Designing a nanobody against a tape measure chaperone

The target, a tape measure chaperone: MGSFKKYNTVRDFQDSTHVLKLVYPGVGDTGETLTIRSQYSKEFREAKARATRQISTLTIARKGKDLADDEVKLIEDTQFAALIAGWSFEEECTVENIIEFLDANPQVYDLINTTAAQDTLFLKKPAKK

The starting nanobody, numbered sequentially along its chain: QVQLVESGGGPVEAGGSLRLSCAASGRTALINVMAWFRQAPGKEREFLSVLFWLSGDTSIADSVKGRFTMSRDPAKITVYLQMNGLKPEDTAVYYCAAARFIDGDLEEYLRDKSDWGQGTQVTVSS

Predicted structure:
């Protein structure tokens, strides 16, 4: 019988990022990279919590009216941006710039989602056997 | 940062009307609220109205409800304050504010976290 306290994947997800090379169809290797966090990263977990609070806060400020689609989209895009820890672009890696980039490059959204969900990119492998 | 430019102020007779404008530029992508405040000499800035940018919904302070309305131009980041039935006590500098509202009390957030314009003077003569 072993203790569950010996098993700790959350530290790996918190401490690791993955560098994603951007390769575009027809263009080839752009020479640019994105640094991606795991969907289980502390930063993304905290961003999800902030998004939930923002929805509640904005709903209260709107006197209980349903949020407009664009209000929800901005909150969701802001949450999503937390998956990007950095990039090689010359522009500063801010939420505003991330959203602008993804709006112009919608195919990258799915690539980031897929990358952030691949646990093997973030988990430490056991020592060689 | 967001830059805000108010316009449309000036002298007006009591009972008259004015329409103030505020145009936003700069880093506006995350702005979700815009507001009007005013400040009479020797007083604190008074909240007048807020517009939730992405819905178009507005809220007006009770002191000016029925006389003031807020609106926007959705084609550009510009809000308006329509002021009708103006009184001498409406004499003040009118300020536009813009913020990324994310938490807390809305009016307090606007006071503490907004980008502000330089203001436009409204003077109502009796």

The structures and the effect of every replacement come from computer predictions, not from measurements.

1. The binder's Leu54, in CDR2, rests against the target's Asp70, Glu71 and Leu74, so what does Leu54→Arg do? The variant ranks far lower than the starting design, which remains the running best. The nanobody can no longer be placed reliably on the target. Although the acidic neighbours might seem to invite a positive charge, this spot probably needs a nonpolar side chain against Leu74 and the carbon stems of those acids.

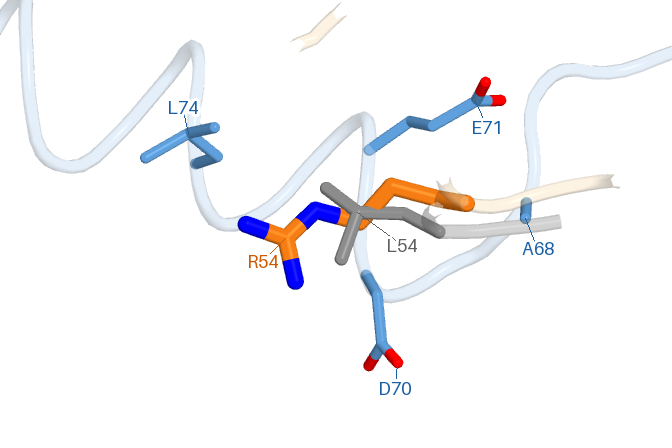
Leu54→Arg, with the old side chain in gray, the new one in orange, and the target's Ala68, Asp70, Glu71 and Leu74 in blue. In every panel, a dashed line is a polar contact in that particular model; only those that persist from model to model count as bonds in the text.

2. What happens with Arg27→Leu in CDR1, where the binder's arginine lies against the target's Glu96 and forms a salt bridge with it? The ranking hardly moves, and Arg27 stays. Leucine finds no steady partner, while the binder's Thr28 takes over from Ala29 in touching Glu96. The salt bridge seems to add little, as is common for charge pairs exposed to water.

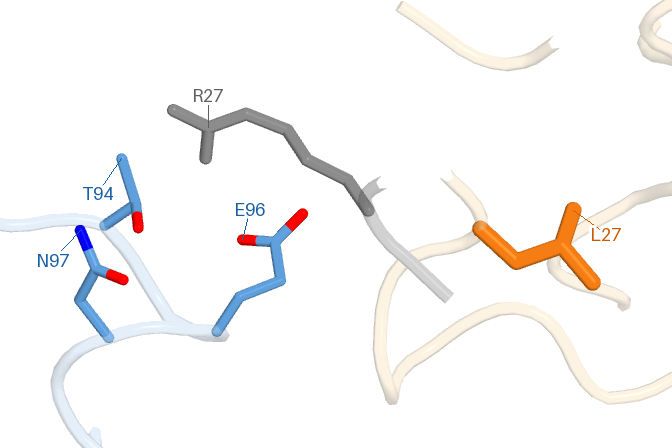
Arg27→Leu beside the target's Thr94, Glu96 and Asn97.

3. In CDR3, the binder's Phe101 lies across the target's helical residues Thr57, Leu58 and Ala61. How does Phe101→Ser fare? It ranks far lower and is dropped. No dependable binding arrangement emerges, probably because a small polar side chain cannot cover the largely nonpolar surface that the ring buries.

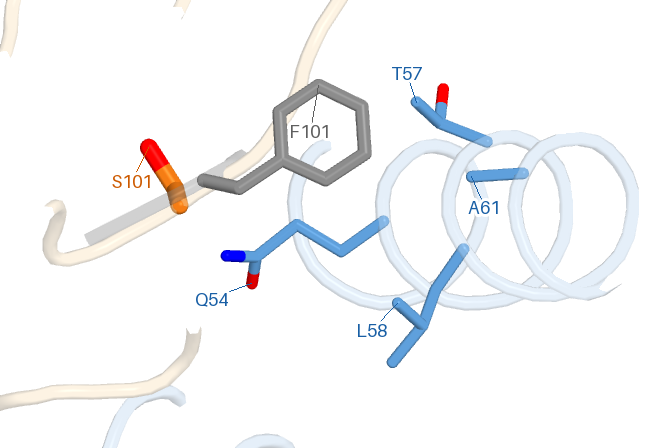
Phe101→Ser laid onto the earlier design's pose, with the target's Gln54, Thr57, Leu58 and Ala61.

4. How does Phe101→Leu compare, at the same contact with the target's Thr57, Leu58 and Ala61? This variant also ranks far below the running best, so Phe101 stays. The binder's placement is again uncertain. Hydrophobic character alone appears insufficient, and the size and flat face of the ring may matter too.

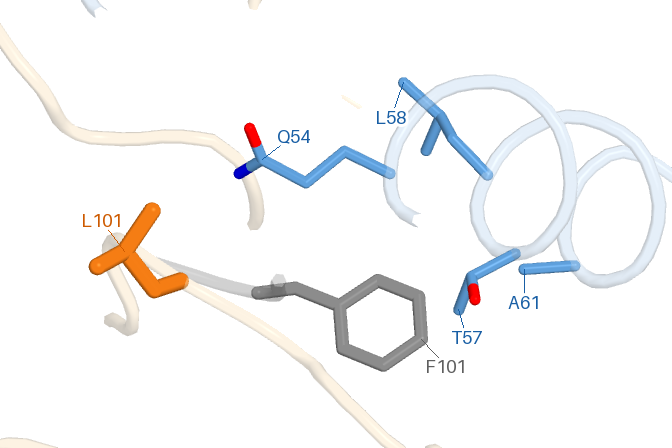
Phe101→Leu overlaid on the earlier pose, near the target's Gln54, Thr57, Leu58 and Ala61.

5. The binder's Ser55 only grazes the target's Arg62, Ala68 and Glu71. What comes of Ser55→His? It ranks far lower and is set aside. The prediction settles on no clear complex, which suggests that there is too little room for a ring. A light contact need not mean spare space.

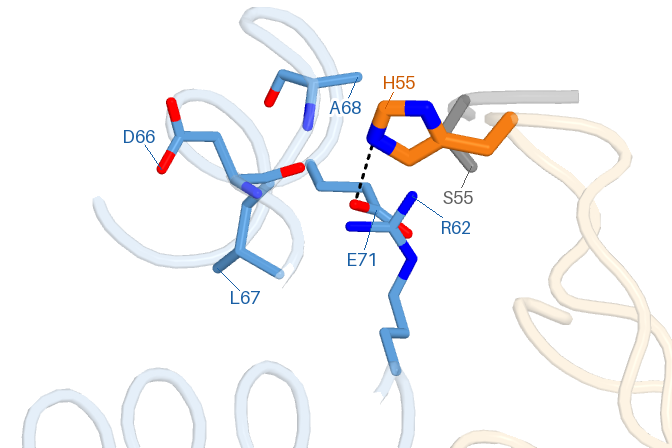
Ser55→His among the target's Arg62, Asp66, Leu67, Ala68 and Glu71.

6. Where does Phe52→Gln land, given that the binder's ring sits against the target's Leu58, Ala61 and Arg62? It ranks much lower, and Phe52 is retained. With glutamine, the docking becomes unreliable. A flexible polar amide is likely a poor substitute for a ring that covers nonpolar side chains and the long stem of an arginine.

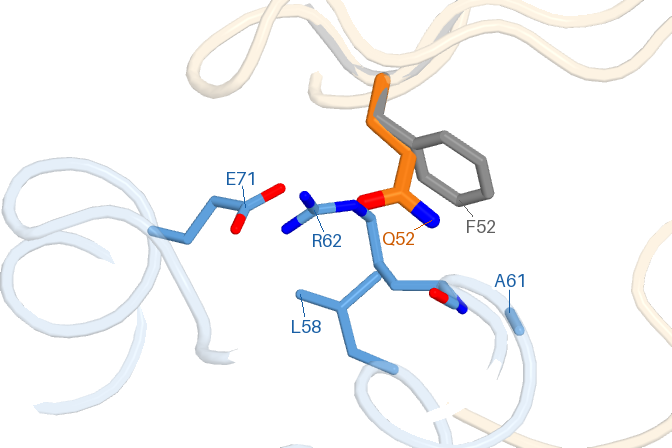
Phe52→Gln laid onto the earlier pose, with the target's Leu58, Ala61, Arg62 and Glu71.

7. The binder's Ala29 touches the target's Glu96, Arg100 brushes Thr78, Phe101 covers Thr57, Leu58 and Ala61, and Ile102 meets Gln54. What do Ala29→Pro, Arg100→Lys, Phe101→Leu and Ile102→Leu do together? The variant ranks lower, and none is kept. Its contacts are too uncertain to read. Leu101 is a suspect because it does poorly alone, but the other effects cannot be separated.

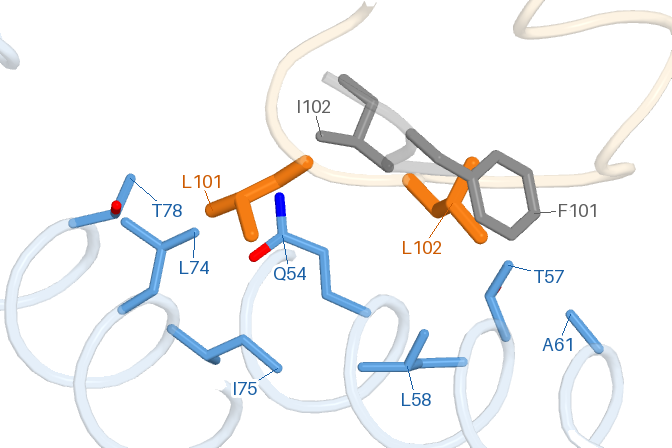
Phe101→Leu and Ile102→Leu, with target residues including Gln54, Thr57, Leu58 and Ala61.

8. The binder's Asp57 leans on the target's Arg62 and forms salt bridges with Arg62 and Lys65. What follows from Asp57→Pro? The design ranks far lower, leaving the running best unchanged. No trustworthy pose remains. Proline removes the negative charge and also restricts the backbone, and either could be responsible.

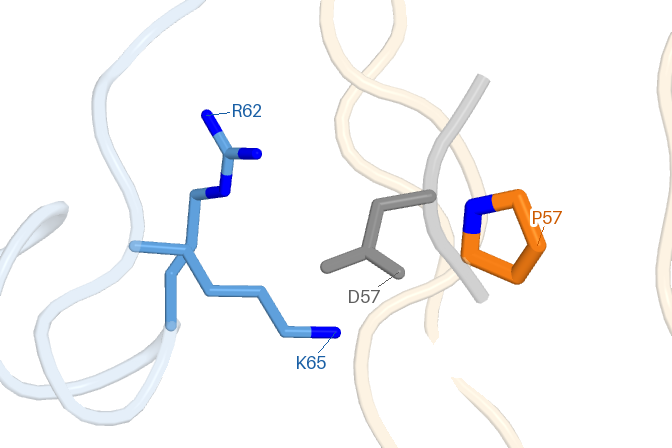
Asp57→Pro facing the target's Arg62 and Lys65.

9. What does Ser55→Ala do to a binder position that lightly touches the target's Arg62, Ala68 and Glu71? It ranks higher and becomes the running best. Ala55 now nestles against Arg62, while the binder's Asp57 loses its close packing there but keeps its salt bridges. Alanine may fit because it stays small, unlike histidine, while shedding a hydroxyl that is costly to hide from water.

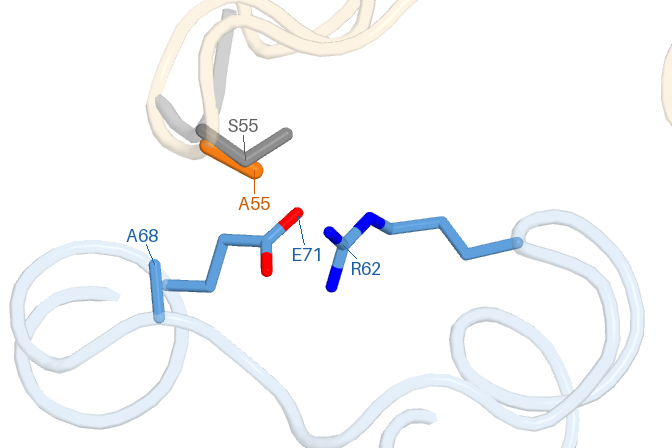
Ser55→Ala beside the target's Arg62, Ala68 and Glu71.

10. How do Leu54→Val, Asp57→Thr, Phe101→Trp and Leu106→Phe fare as a set? Beforehand, the binder's Leu54 meets the target's Asp70, Glu71 and Leu74, Asp57 pairs with Arg62 and Lys65, and Leu106 touches Ala61. The binder's Phe101 covers the patch around the target's Leu58 and makes a backbone hydrogen bond to its Gln54. The set ranks far lower and is discarded. The binder has no reliable placement, perhaps through lost charge pairing, ill-fitting shapes or both.

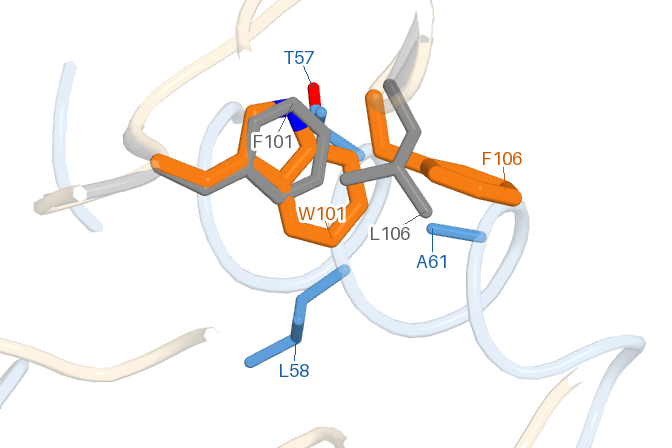
Phe101→Trp and Leu106→Phe overlaid on the earlier pose, with the target's Thr57, Leu58 and Ala61.

11. The binder's Ala29, Ala55 and Ile102 touch the target's Glu96, Arg62 and Gln54 respectively, and its Gly104 skims the target's Thr57. What is the effect of Ala29→Phe, Ala55→Glu, Ile102→Glu and Gly104→Leu? The ranking is far lower, so none carries forward. The complex is poorly defined. Crowding at formerly small positions or burial of new charges could explain this, but no single replacement can be blamed.

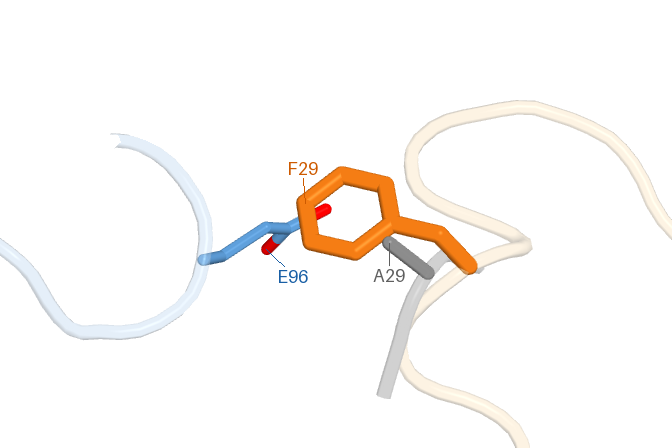
Ala29→Phe laid onto the earlier pose, next to the target's Glu96.

12. What about Ser59→Pro, where the binder's serine makes only glancing contact with the target's Lys63? It ranks lower, and serine stays. Proline has no consistent contact with the target, so the contacts do not explain the drop. It may disturb the backbone that supports CDR2.

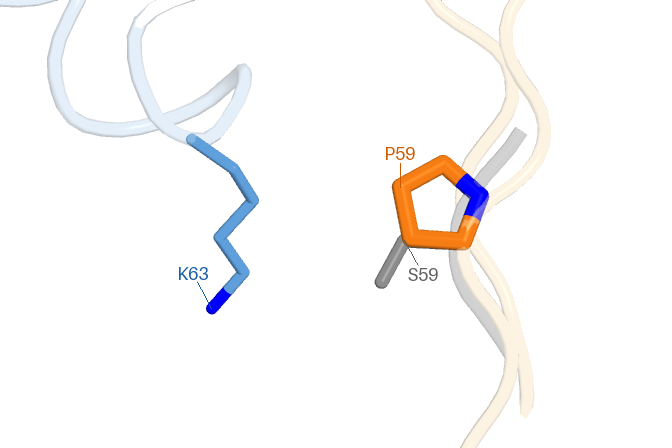
Ser59→Pro near the target's Lys63.

13. The binder's Leu54 still rests on the target's Asp70, Glu71 and Leu74. Where does Leu54→Phe rank? Higher, making it the new running best. The ring keeps the same partners, and the binder's Asp103 gains a salt bridge with the target's Arg53. Meanwhile, the binder's Ala29, Phe52 and Ala55 ease away from the target's Glu96, Leu58 and Arg62 respectively. A broader nonpolar face probably covers this patch better, consistent with the poor showing of arginine.

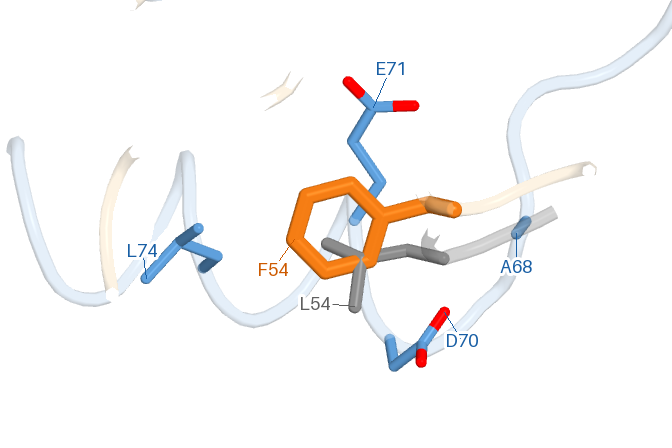
Leu54→Phe against the target's Ala68, Asp70, Glu71 and Leu74.

14. The binder's Asn32 hydrogen bonds to the target's Glu71. What happens when Asn32→Gln lengthens it by one carbon? The variant ranks lower and is not adopted. The bond survives, the binder's Phe52 regains the target's Leu58, and its Arg100 pairs with the target's Glu96. However, the binder's Phe101 leaves the target's Gln54, Thr57 and Leu58 for Thr78. In this setting, that rearrangement may cost more than it returns.

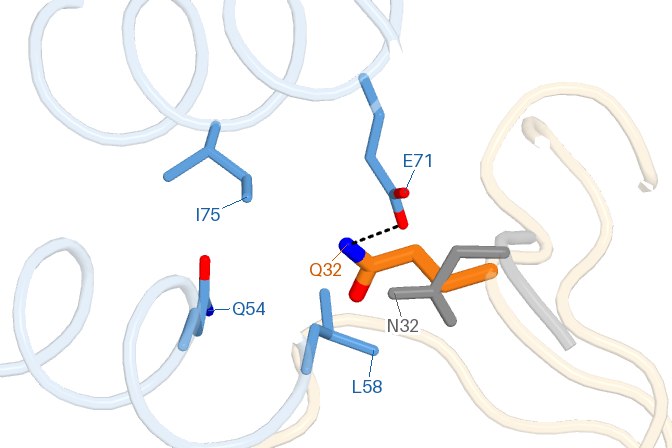
Asn32→Gln with the target's Gln54, Leu58, Glu71 and Ile75.

15. The binder's Leu30 now contacts the target's Leu74 and Glu96. What does Leu30→Phe bring? It ranks about level, so the running best stands. The ring keeps those partners and also reaches the target's Val95 and Ile99. It seems to be accommodated, but wider contact does not automatically mean stronger predicted binding.

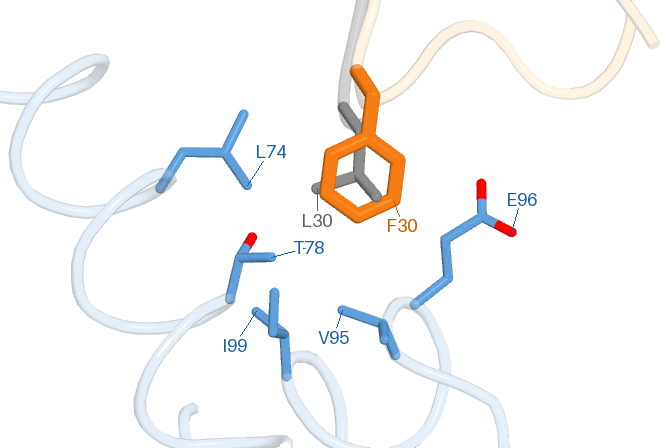
Leu30→Phe among the target's Leu74, Thr78, Val95, Glu96 and Ile99.

16. What results from combining Ala29→Arg, Leu30→Phe, Asn32→Gln and Gly104→Ser? The target's Leu74 and Glu96 are touched firmly by the binder's Leu30 and faintly by its Ala29, while the binder's Asn32 bonds to the target's Glu71 and Gly104 skims Thr57. The combination ranks higher and becomes the running best. Arg29 forms a salt bridge with the target's Asp103, Phe30 adds the target's Ile99, and Gln32 and Ser104 keep their predecessors' contacts. The pose shifts, pairing the binder's Arg27 and Arg100 with the target's Glu100 and Glu96 respectively. The binder's Phe101 stops covering the target's Thr57 and Leu58, and Ile102 leaves Gln54. Better charge matching may explain the gain despite the earlier result for Gln32, though no replacement can take sole credit.

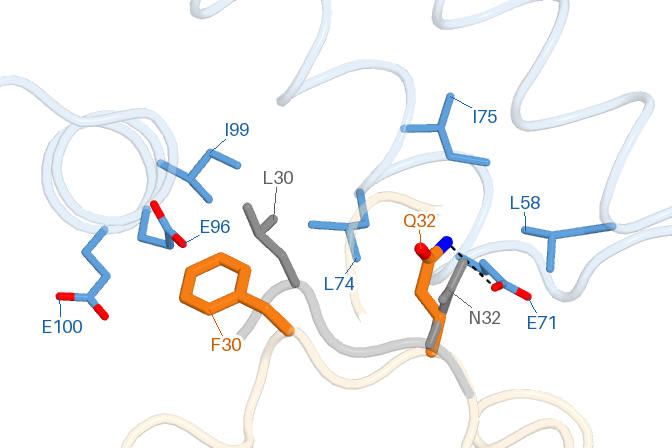
Leu30→Phe and Asn32→Gln, with target residues including Glu71, Leu74, Glu96 and Ile99.

17. The binder's Ile102 now sits against the target's Leu58. How does Ile102→Val compare? The ranking is essentially unchanged, and isoleucine stays. Valine reaches Leu58 as well, so the extra carbon of isoleucine appears to contribute little.

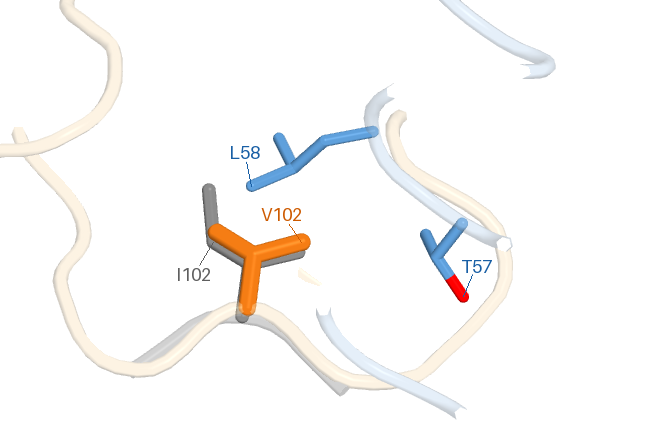
Ile102→Val beside the target's Thr57 and Leu58.

18. What do Phe54→Glu, Arg100→Tyr, Phe101→Val and Ile102→Leu do together? The binder's Phe54 covers the target's Asp70, Glu71 and Leu74, Arg100 pairs with Glu96, and Ile102 touches Leu58. The binder's Phe101 lies on the target's Thr78, Val95 and Glu96, with a backbone hydrogen bond to Gln54. The variant ranks far lower and is dropped. No convincing complex is predicted. Placing an acid beside acids, removing a salt bridge and losing the ring at 101 are all plausible causes.

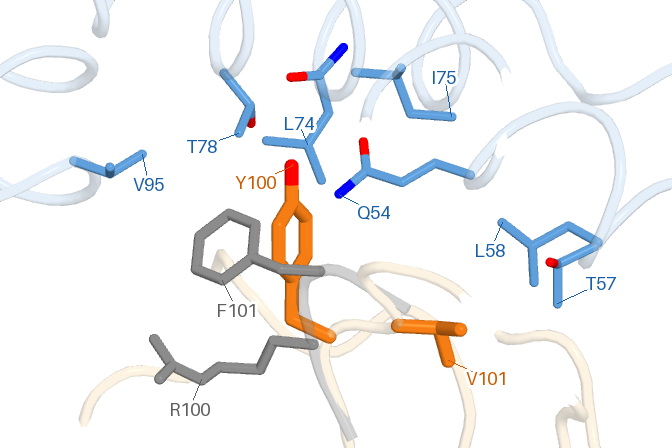
Phe101→Val and Arg100→Tyr overlaid on the earlier pose, with target residues including Gln54, Leu58, Thr78 and Val95.

The best design overall is variant 16, which ranks far higher than the start and has a confidently predicted interface. It carries Ala29→Arg, Leu30→Phe, Asn32→Gln, Leu54→Phe, Ser55→Ala and Gly104→Ser.

Its sequence: QVQLVESGGGPVEAGGSLRLSCAASGRTRFIQVMAWFRQAPGKEREFLSVLFWFAGDTSIADSVKGRFTMSRDPAKITVYLQMNGLKPEDTAVYYCAAARFIDSDLEEYLRDKSDWGQGTQVTVSS

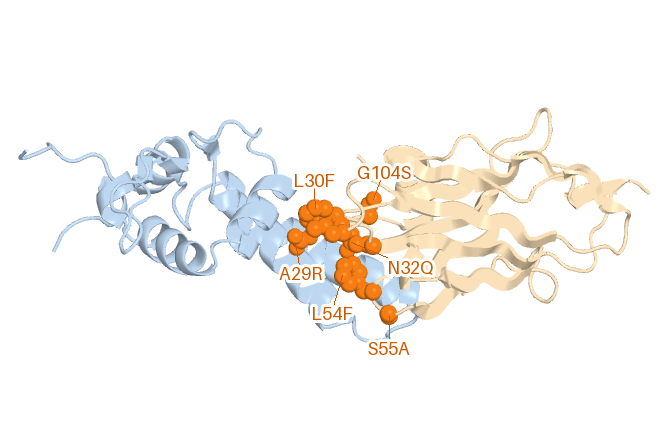
The whole final complex, with the target in pale blue, the binder in pale orange, and side chains that differ from the start as orange spheres.

What does this target want from a binder? The predictions favor aromatic rings against its helices: binder Phe52 on the target's Ala61 and Arg62, Phe54 on Asp70, Glu71 and Leu74, and Phe101 on Thr78, Val95 and Glu96. Nonpolar side chains at binder positions 30, 102 and 106 extend this surface. Leucine and phenylalanine rank alike at 30, as do isoleucine and valine at 102, while small alanine is the favored choice at 55.

Around this core, the favored design matches charges. The binder's Asp57 faces the target's Arg62 and Lys65, and the binder's Arg27, Arg29 and Arg100 face the target's Glu100, Asp103 and Glu96 respectively. The binder's Gln32 hydrogen bonds to the target's Glu71. That glutamine and the arginine pairings are supported only as part of a combination.

The predictions argue against giving up the binder's rings at 52 and 101, putting a charge at 54, adding bulk at 55, or placing proline at 57 or 59.